Scientist: What surface does this antibody Fv cover on its target, an ASCH domain-containing protein from Alphaproteobacteria?

The target sequence is: MPAPRDALEHFAFGDSPATADALLALVLQGKKTATCWAASQGLKGSAPNARYVVLDGAGAPRAVIESTELVQRRFDEVPADFAAEEGEGDLSRAHWAAVHEDCFTREGTFAPDMALWCERFRLVEIIGEGADQ

The starting design is: VH: QVQLQESGPGLVKPSETLSLTCTVSGFSVSSYHWHWVRQAPGKGLEWLGVIYKGGNRGYNTPFTSRLTISVDTSKNQFSLKLSSVTAADTAVYYCARSLDSYIDHWGQGTLVTVSS VL: EIVLTQSPDFQSVTPKEKVTITCRASQSVGTALHWYQQKPDQSPKLLIKHATILQSGIPSRFSGSGSGTDFTLTINSLEAEDAATYYCQQDKDTPLTFGQGTKLEIK

The predicted pose of the binder on its target:
């Protein structure tokens, strides 16, 4: 039985309120169906079929997503389809790599062969102001 | 078993729009990535573009202004529209499938001739 | 755009001989390099995926090797049915690209 929304893990994408809003917008548009993070940070509570609440940049819940695939890959072996599913920019792997190298460098984890958890997900529910008001 | 079948007009006039449909059987069109690849007579394979299972599209650079790839989930089909065609667009057109990587299934191909 | 250059363009071969076809990428594609066989008047067929992994149902006389920029398709003990054009293809990044093809004919 799926857990109630309040019992689910909550998170925001990215490392700033503006990035959280931008990436959430891609999820709500159906353009972003994948995410990744440094495997050195552990699984962060992720598991296949687990559900999560995605927060906007102000910390308000806006979506529920469900994990559909979780695999470990080297940064330099992330495939083009996964990069496109992250939904950013021109959807090229080259763009994905530049953005993520910059992000992982700020975190202090970047190496071309670093291990990533690569997660695919689907949008289960949109939490709108009309529904929550 | 997966089967892919291209359909559409075999003759298209210059400056008009080439329109093809790929009918998919054996699997849901929404579960895979779908490609169009063409081959001019006597020439090699040229990738045109993909529609990813999430709906995102990637087009080969020369075609970005002329090419549209679409999915119709109710008919389990995906399609190609290529506008403003010339004789250089004469080719056998293949629809193709991928899941995580590499193309693992190809349609039988359909010849489209662009001629007055 | 990642350019794949195959060698040779054409080779006339005798049955039971070993055949080697090469593919060179203009930049590293890691192992995101795949090989296809296209017999006359037929659709392409996947032979080797991820540079080295034989596709199910493909005879073991076919093998692939390499990573990065230099790749090889090998046919050990060629058979008459192997007369075809062979293409390498990369999916490291879009646009996806194919090599120009290598046509094998049997003497």
């Amino acid at each position: 039985m799926p857990a109630p929304r309040d019992a689910l893990e909550h998170f925001a994408f990215g490392d700033s309120p503006a990035t959280a809003d931008a990436l959430l917008a891609l999820v709500l548009q159906g353009k972003k169906t994948a995410t990744c993070w440094a495997a050195s940070q552990g699984l962060k509570g992720s598991a296949p079929n687990a559900r999560y609440v995605v927060l906007d940049g102000a910390g308000a819940p806006r979506a529920v997503i469900e994990s559909t695939e979780l695999v470990q890959r080297r940064f330099d072996e992330v495939p083009a389809d996964f990069a496109a599913e992250e939904g950013e920019g021109d959807l090229s792997r080259a763009h994905w790599a530049a953005v993520h190298e910059d992000c992982f460098t700020r975190e202090g984890t970047f190496a071309p062969d670093m291990a990533l958890w690569c997660e695919r997900f689907r949008l289960v529910e949109i939490i709108g102001e009309g529904a929550d008001q | 078993q997966v089967q892919l079948q291209e359909s559409g007009p075999g003759l298209v006039k210059p400056s008009e729009t080439l329109s093809l449909t790929c009918t998919v059987s054996g699997f849901s069109v929404s579960s895979y990535h779908w490609h169009w690849v063409r081959q001019a007579p006597g020439k090699g394979l040229e990738w045109l573009g993909v529609i990813y299972k999430g709906g995102n599209r990637g087009y080969n650079t020369p075609f970005t202004s002329r090419l549209t790839i679409s999915v119709d989930t109710s008919k389990n089909q995906f399609s190609l529209k290529l506008s403003s065609v010339t004789a250089a667009d004469t080719a056998v057109y293949y629809c193709a499938r991928s899941l995580d990587s590499y193309i693992d299934h190809w349609g039988q191909g359909t010849l489209v001739t662009v001629s007055s | 755009e990642i350019v794949l250059t195959q060698s040779p363009d054409f080779q006339s071969v005798t049955p039971k001989e070993k055949v080697t076809i090469t593919c060179r990428a203009s930049q590293s594609v890691g192992t995101a390099l795949h090989w296809y066989q296209q017999k006359p008047d037929q659709s392409p067929k996947l032979l080797i995926k991820h540079a080295t992994i034989l596709q199910s149902g493909i005879p073991s006389r076919f093998s692939g090797s390499g990573s990065g920029t230099d790749f090889t398709l090998t046919i050990n003990s060629l058979e008459a049915e192997d007369a075809a054009t062979y293409y390498c293809q990369q999916d490291k990044d879009t646009p996806l690209t194919f090599g120009q093809g290598t046509k094998l004919e049997i003497k």

Colleague: It covers a patch of helices, loops and neighbouring strand, rich in acidic residues but also bearing arginines. All structures and outcomes here come from computation, with nothing measured. HC and LC mark the binder's heavy and light chains, each numbered sequentially rather than by an antibody scheme. Each candidate is built on and compared with the template, the best design so far.

Scientist: What does HC p.Arg57Lys do in CDR-H2?

Colleague: It is predicted to be tolerated, ranking about level, so the template stays. Either side chain only grazes target Leu91. Elsewhere, HC Asp100 loses both a salt bridge to target Arg120 and a like-charge approach to target Glu69.

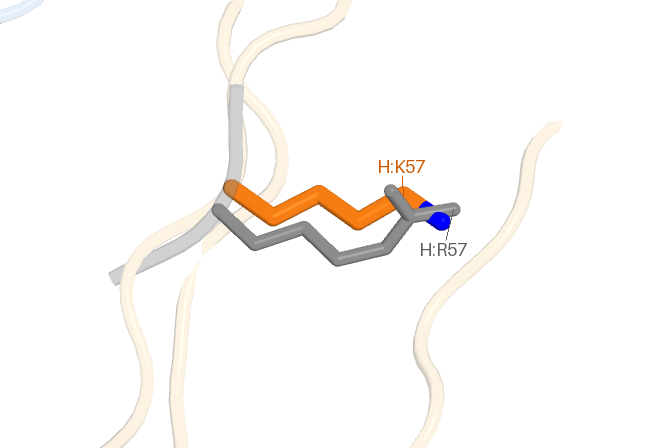
HC p.Arg57Lys, with the old side chain gray and the new one orange; target residues, blue in close-ups, are too distant to appear here. Throughout, dashed lines are the polar contacts of just the one model drawn; some don't hold up in repeat predictions, and the text doesn't count them.

Scientist: And LC p.Ala32Trp, in CDR-L1?

Colleague: This candidate is far inferior by the score. The alanine has no steady target contact, and with tryptophan the complex cannot be modelled confidently, so contacts do not explain the drop.

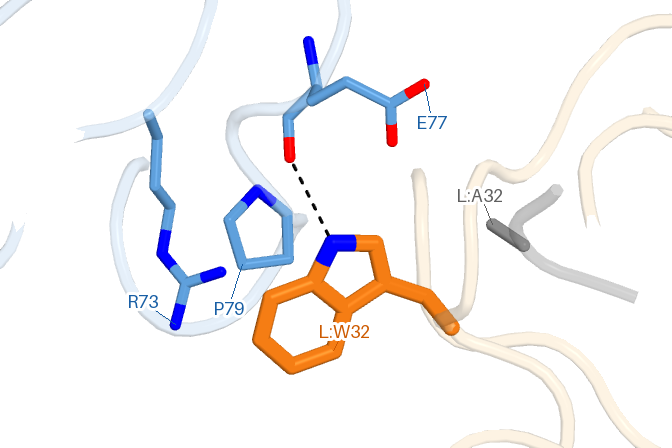
LC p.Ala32Trp, with target Arg73, Glu77 and Pro79.

Scientist: How does LC p.Asp93Gln fare in CDR-L3?

Colleague: It is predicted to weaken binding greatly. The aspartate rests against target Arg93 and hydrogen-bonds to the backbone of target Arg93 and Ala94. Glutamine yields no reliable pose. A short, negatively charged side chain may suit this helical backbone better than a longer, neutral one.

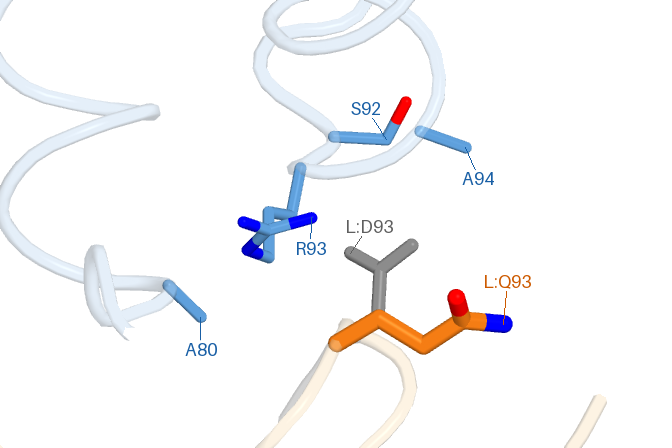
LC p.Asp93Gln laid onto the template's pose, with target Ala80, Ser92, Arg93 and Ala94.

Scientist: What about HC p.Asn56Arg in CDR-H2 together with HC p.Leu99Met in CDR-H3?

Colleague: The pair is predicted to be very damaging. In the template, HC Asn56 hydrogen-bonds to the backbone of target Lys31 and Ala84 and lies against Lys31 and Leu91, while HC Leu99 just brushes target Asp81. The candidate's placement is uncertain. Arginine may fit poorly beside the target's lysine, but neither replacement can be blamed separately.

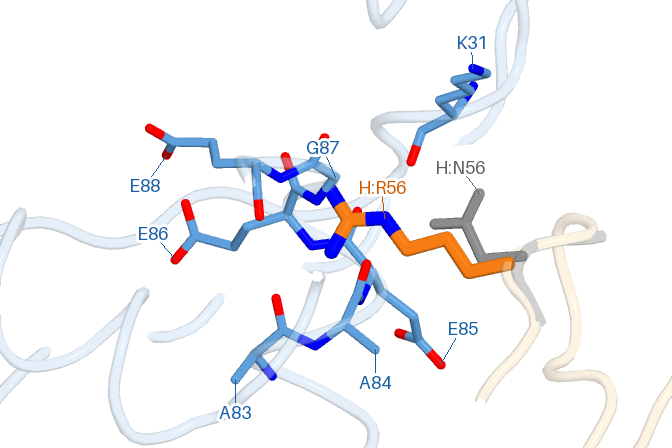
HC p.Asn56Arg laid onto the template's pose, with target Lys31 and Ala83 through Glu88.

Scientist: What happens with LC p.Asp93Phe?

Colleague: Binding is predicted to weaken sharply, and no dependable pose emerges. A phenyl ring cannot reproduce the aspartate's hydrogen bonds to the backbone of target Arg93 and Ala94. Taken with glutamine, this suggests a need for aspartate's size, charge or both.

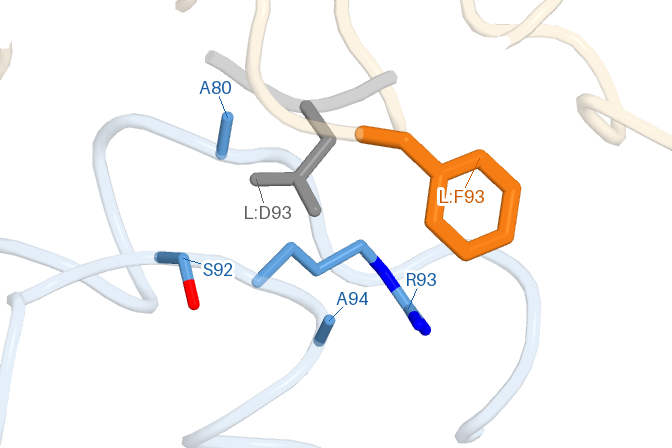
LC p.Asp93Phe, with target Ala80, Ser92, Arg93 and Ala94.

Scientist: And HC p.His33Tyr, in CDR-H1?

Colleague: By the score, it is far inferior. The histidine sits against target Asp81 and hydrogen-bonds to it, whereas the tyrosine candidate cannot be placed with confidence. Perhaps the larger ring does not fit this acidic spot.

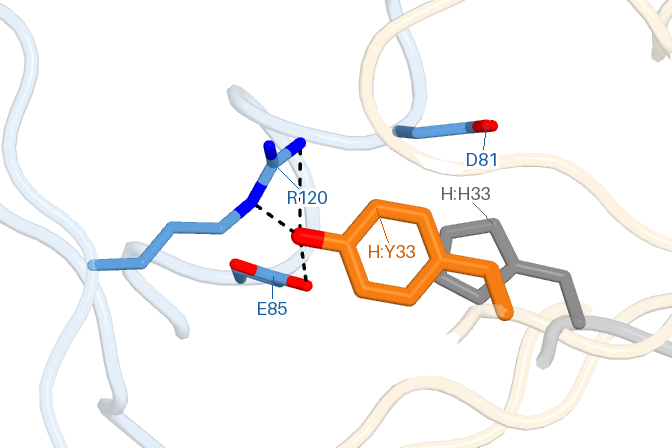
HC p.His33Tyr, with target Asp81, Glu85 and Arg120.

Scientist: Suppose HC p.His33Tyr comes with LC p.Lys92Tyr, in CDR-L3?

Colleague: That combination is predicted to be severely damaging, so the starting design remains the template. There, LC Lys92 hydrogen-bonds to the backbone of target Asp76 and lies against target Arg93, but the candidate offers no trustworthy pose for comparison. Since the HC replacement causes a large drop alone, this says little about its partner.

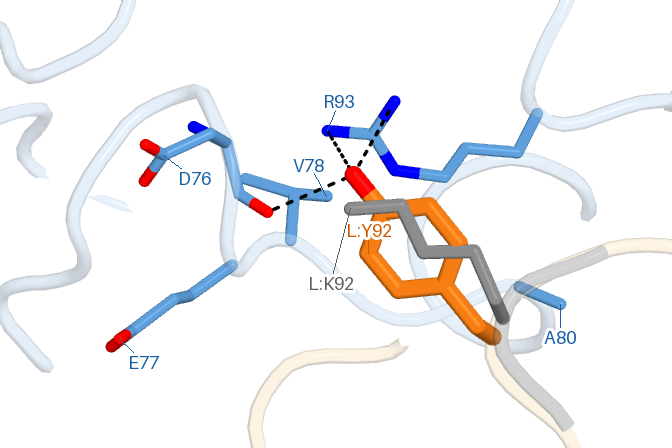
LC p.Lys92Tyr in the paired candidate, with target Asp76, Glu77, Val78, Ala80 and Arg93.

Scientist: Then what does LC p.Lys92Tyr do alone?

Colleague: It is predicted to strengthen binding greatly, and this candidate becomes the template. Lysine puts a positive charge beside target Arg93. Tyrosine keeps the packing there and the bond to the target's Asp76 backbone, while adding a hydrogen bond to Arg93, packing against Asp76 and a backbone-to-backbone bond with Ala80. Exchanging repulsion for a polar aromatic contact plausibly explains the gain.

Elsewhere, HC His33 loses its hydrogen bond to target Asp81 but meets target Glu85. HC Asp100 gains a salt bridge to target Arg73, and the HC Ser101 backbone bonds to target Asp81.

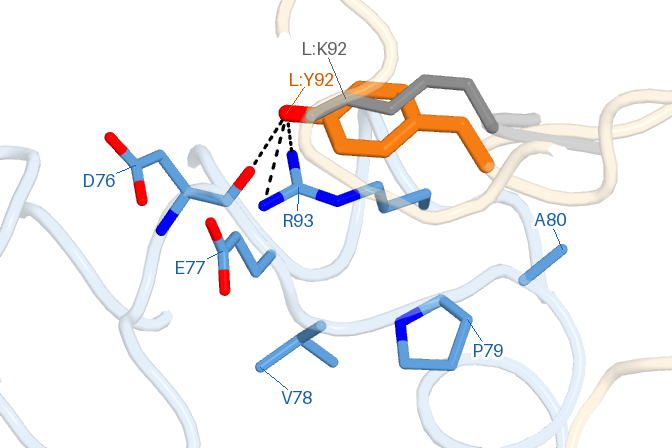
LC p.Lys92Tyr, with target Asp76 through Ala80 and Arg93.

Scientist: How do LC p.Thr31Ser and LC p.Ala32Trp fare together in CDR-L1?

Colleague: The candidate is superior by the score, and both replacements enter the template. The old threonine and alanine scarcely reach target Glu77 and Pro79, respectively. Serine now hydrogen-bonds to Glu77 through both backbone and side chain. Tryptophan lies against target Arg73, Glu77 and Pro79 and bonds to the backbone and side chain of Glu77. Meanwhile, HC His33 loses its packing against target Asp81, and HC Asp100 loses its salt bridges to target Arg73 and Arg120.

The same tryptophan is predicted to be very damaging in the starting design, so context matters. It may need LC Ser31, LC Tyr92 or both, and neither new replacement earns the credit alone.

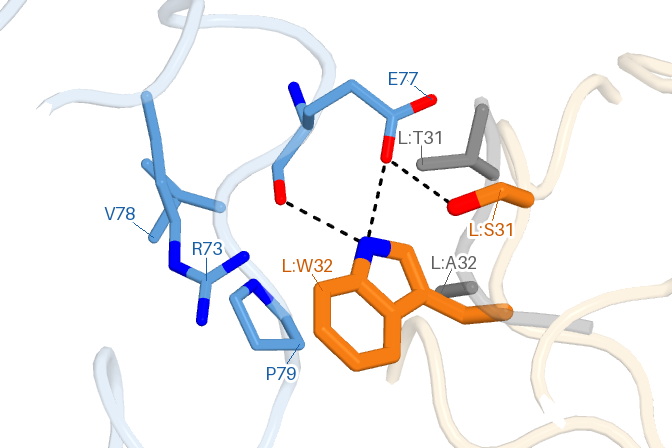
LC p.Ala32Trp and LC p.Thr31Ser, with target Arg73, Glu77, Val78 and Pro79.

Scientist: What about LC p.Thr94Tyr, in CDR-L3?

Colleague: It is predicted to weaken binding substantially and is not kept. Threonine lightly touches target Ala80 and Ser92, while tyrosine packs against Ala80. Those contacts do not explain the loss, though the ring may be too bulky here.

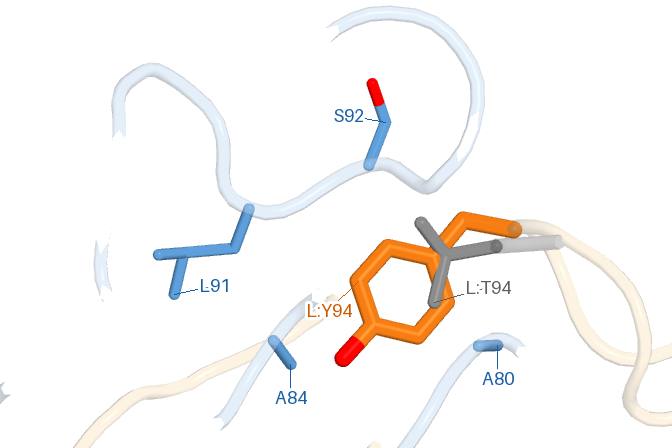
LC p.Thr94Tyr, with target Ala80, Ala84, Leu91 and Ser92.

Scientist: And HC p.Asn56Gly?

Colleague: The score is about unchanged, and the template keeps asparagine. Glycine gives up the hydrogen bonds to the backbone of target Lys31 and Ala84 and only skims target Leu91, while HC Asp100 regains its salt bridge to target Arg120. Either the lost bonds contribute little, it seems, or the bridge offsets them.

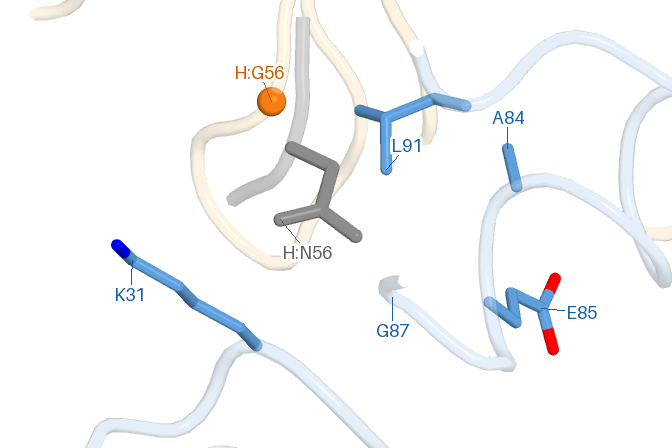
HC p.Asn56Gly, with target Lys31, Ala84, Glu85, Gly87 and Leu91.

Scientist: What comes of LC p.Asp91Tyr, in CDR-L3?

Colleague: It is predicted to be highly advantageous and joins the template. Both residues make a backbone-to-backbone hydrogen bond with target Ala80, but tyrosine also packs against target Ala80 and Asp81. HC His33 regains its packing against Asp81, and HC Ser101 settles against target Pro79. The gain probably reflects fuller packing and the removal of a negative charge near an acidic surface.

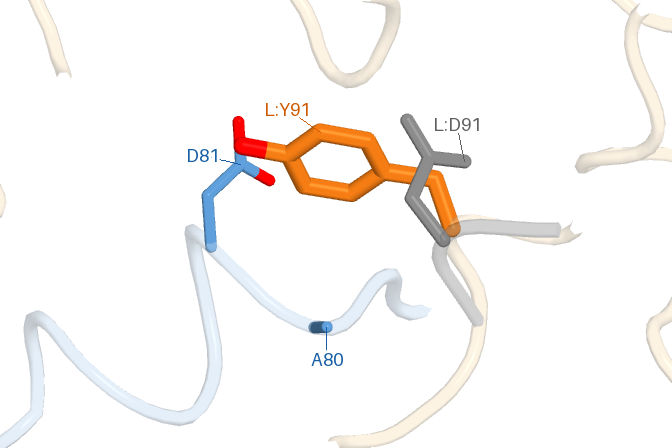
LC p.Asp91Tyr, with target Ala80 and Asp81.

Scientist: How about LC p.Tyr92Asn with LC p.Asp93Tyr?

Colleague: That candidate is far inferior by the score and is set aside. It has no convincing pose, and it removes two side chains that hold target Arg93 and bond to the target backbone at Asp76, Arg93 and Ala94. The result fits the earlier preferences at both positions, without separating their effects.

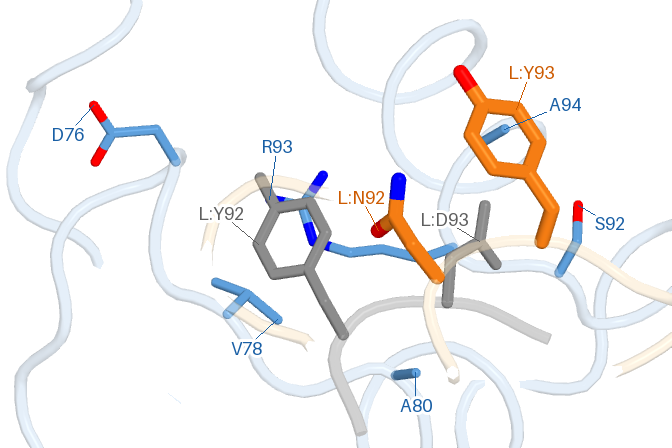
LC p.Tyr92Asn and LC p.Asp93Tyr, with target Asp76, Ala80, Arg93 and Ala94.

Scientist: And HC p.Ser101Ile, in CDR-H3?

Colleague: This replacement is predicted to weaken binding, so serine stays. Isoleucine preserves the packing against target Pro79 but loses both backbone and side-chain hydrogen bonds to target Asp81. HC His33 also loses its packing against Asp81 and a hydrogen bond to target Glu85. These losses apparently outweigh any relief from HC Asp100 no longer sitting near target Glu69.

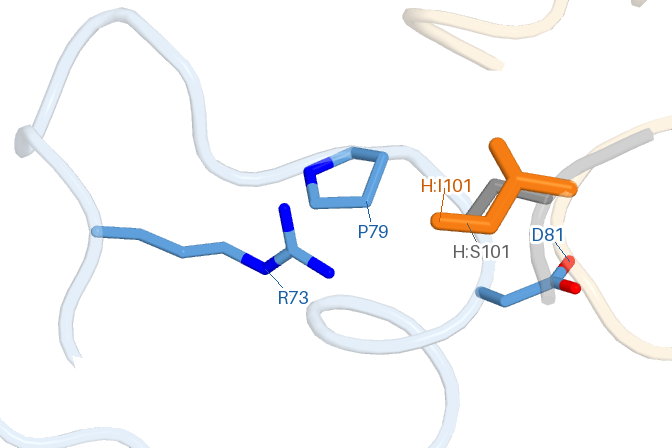
HC p.Ser101Ile, with target Arg73, Pro79 and Asp81.

Scientist: Which design ranks highest overall?

Colleague: The one carrying LC p.Thr31Ser, p.Ala32Trp, p.Asp91Tyr and p.Lys92Tyr, with HC unchanged. It is far superior to the start by the score, and its interface is predicted with confidence.

Its sequence is: VH: QVQLQESGPGLVKPSETLSLTCTVSGFSVSSYHWHWVRQAPGKGLEWLGVIYKGGNRGYNTPFTSRLTISVDTSKNQFSLKLSSVTAADTAVYYCARSLDSYIDHWGQGTLVTVSS VL: EIVLTQSPDFQSVTPKEKVTITCRASQSVGSWLHWYQQKPDQSPKLLIKHATILQSGIPSRFSGSGSGTDFTLTINSLEAEDAATYYCQQYYDTPLTFGQGTKLEIK

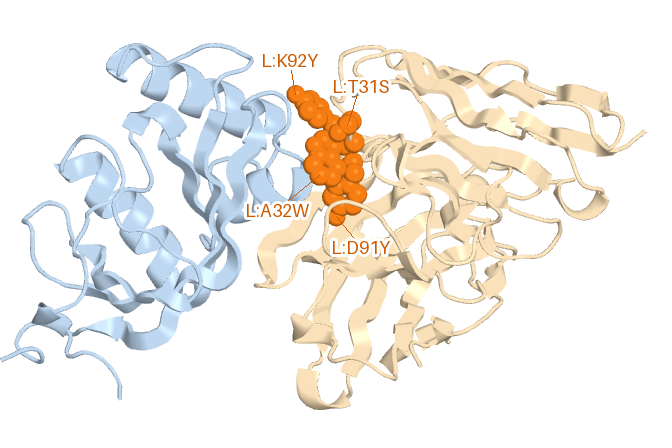
The whole final complex, with the target pale blue, the binder pale orange and side chains that differ from the start as orange spheres.

Scientist: So what does this target want from a binder?

Colleague: The predictions favor tyrosines at LC 91 and 92, covering target Asp76, Ala80, Asp81 and Arg93, over charges that match their target neighbours. With LC Tyr92 present, they favor LC Ser31 and Trp32 together around target Glu77. They also favor keeping compact polar residues: LC Asp93 against the backbone of target Arg93 and Ala94, and HC His33 and Ser101 by target Asp81.

Lysine at HC 57 and glycine at HC 56 appear tolerated. The predictions argue against tyrosine at HC 33 or LC 94, isoleucine at HC 101, larger neutral residues at LC 93, and HC Arg56 paired with Met99. Aromatic rings seem to help where they add packing while preserving that position's hydrogen bonds.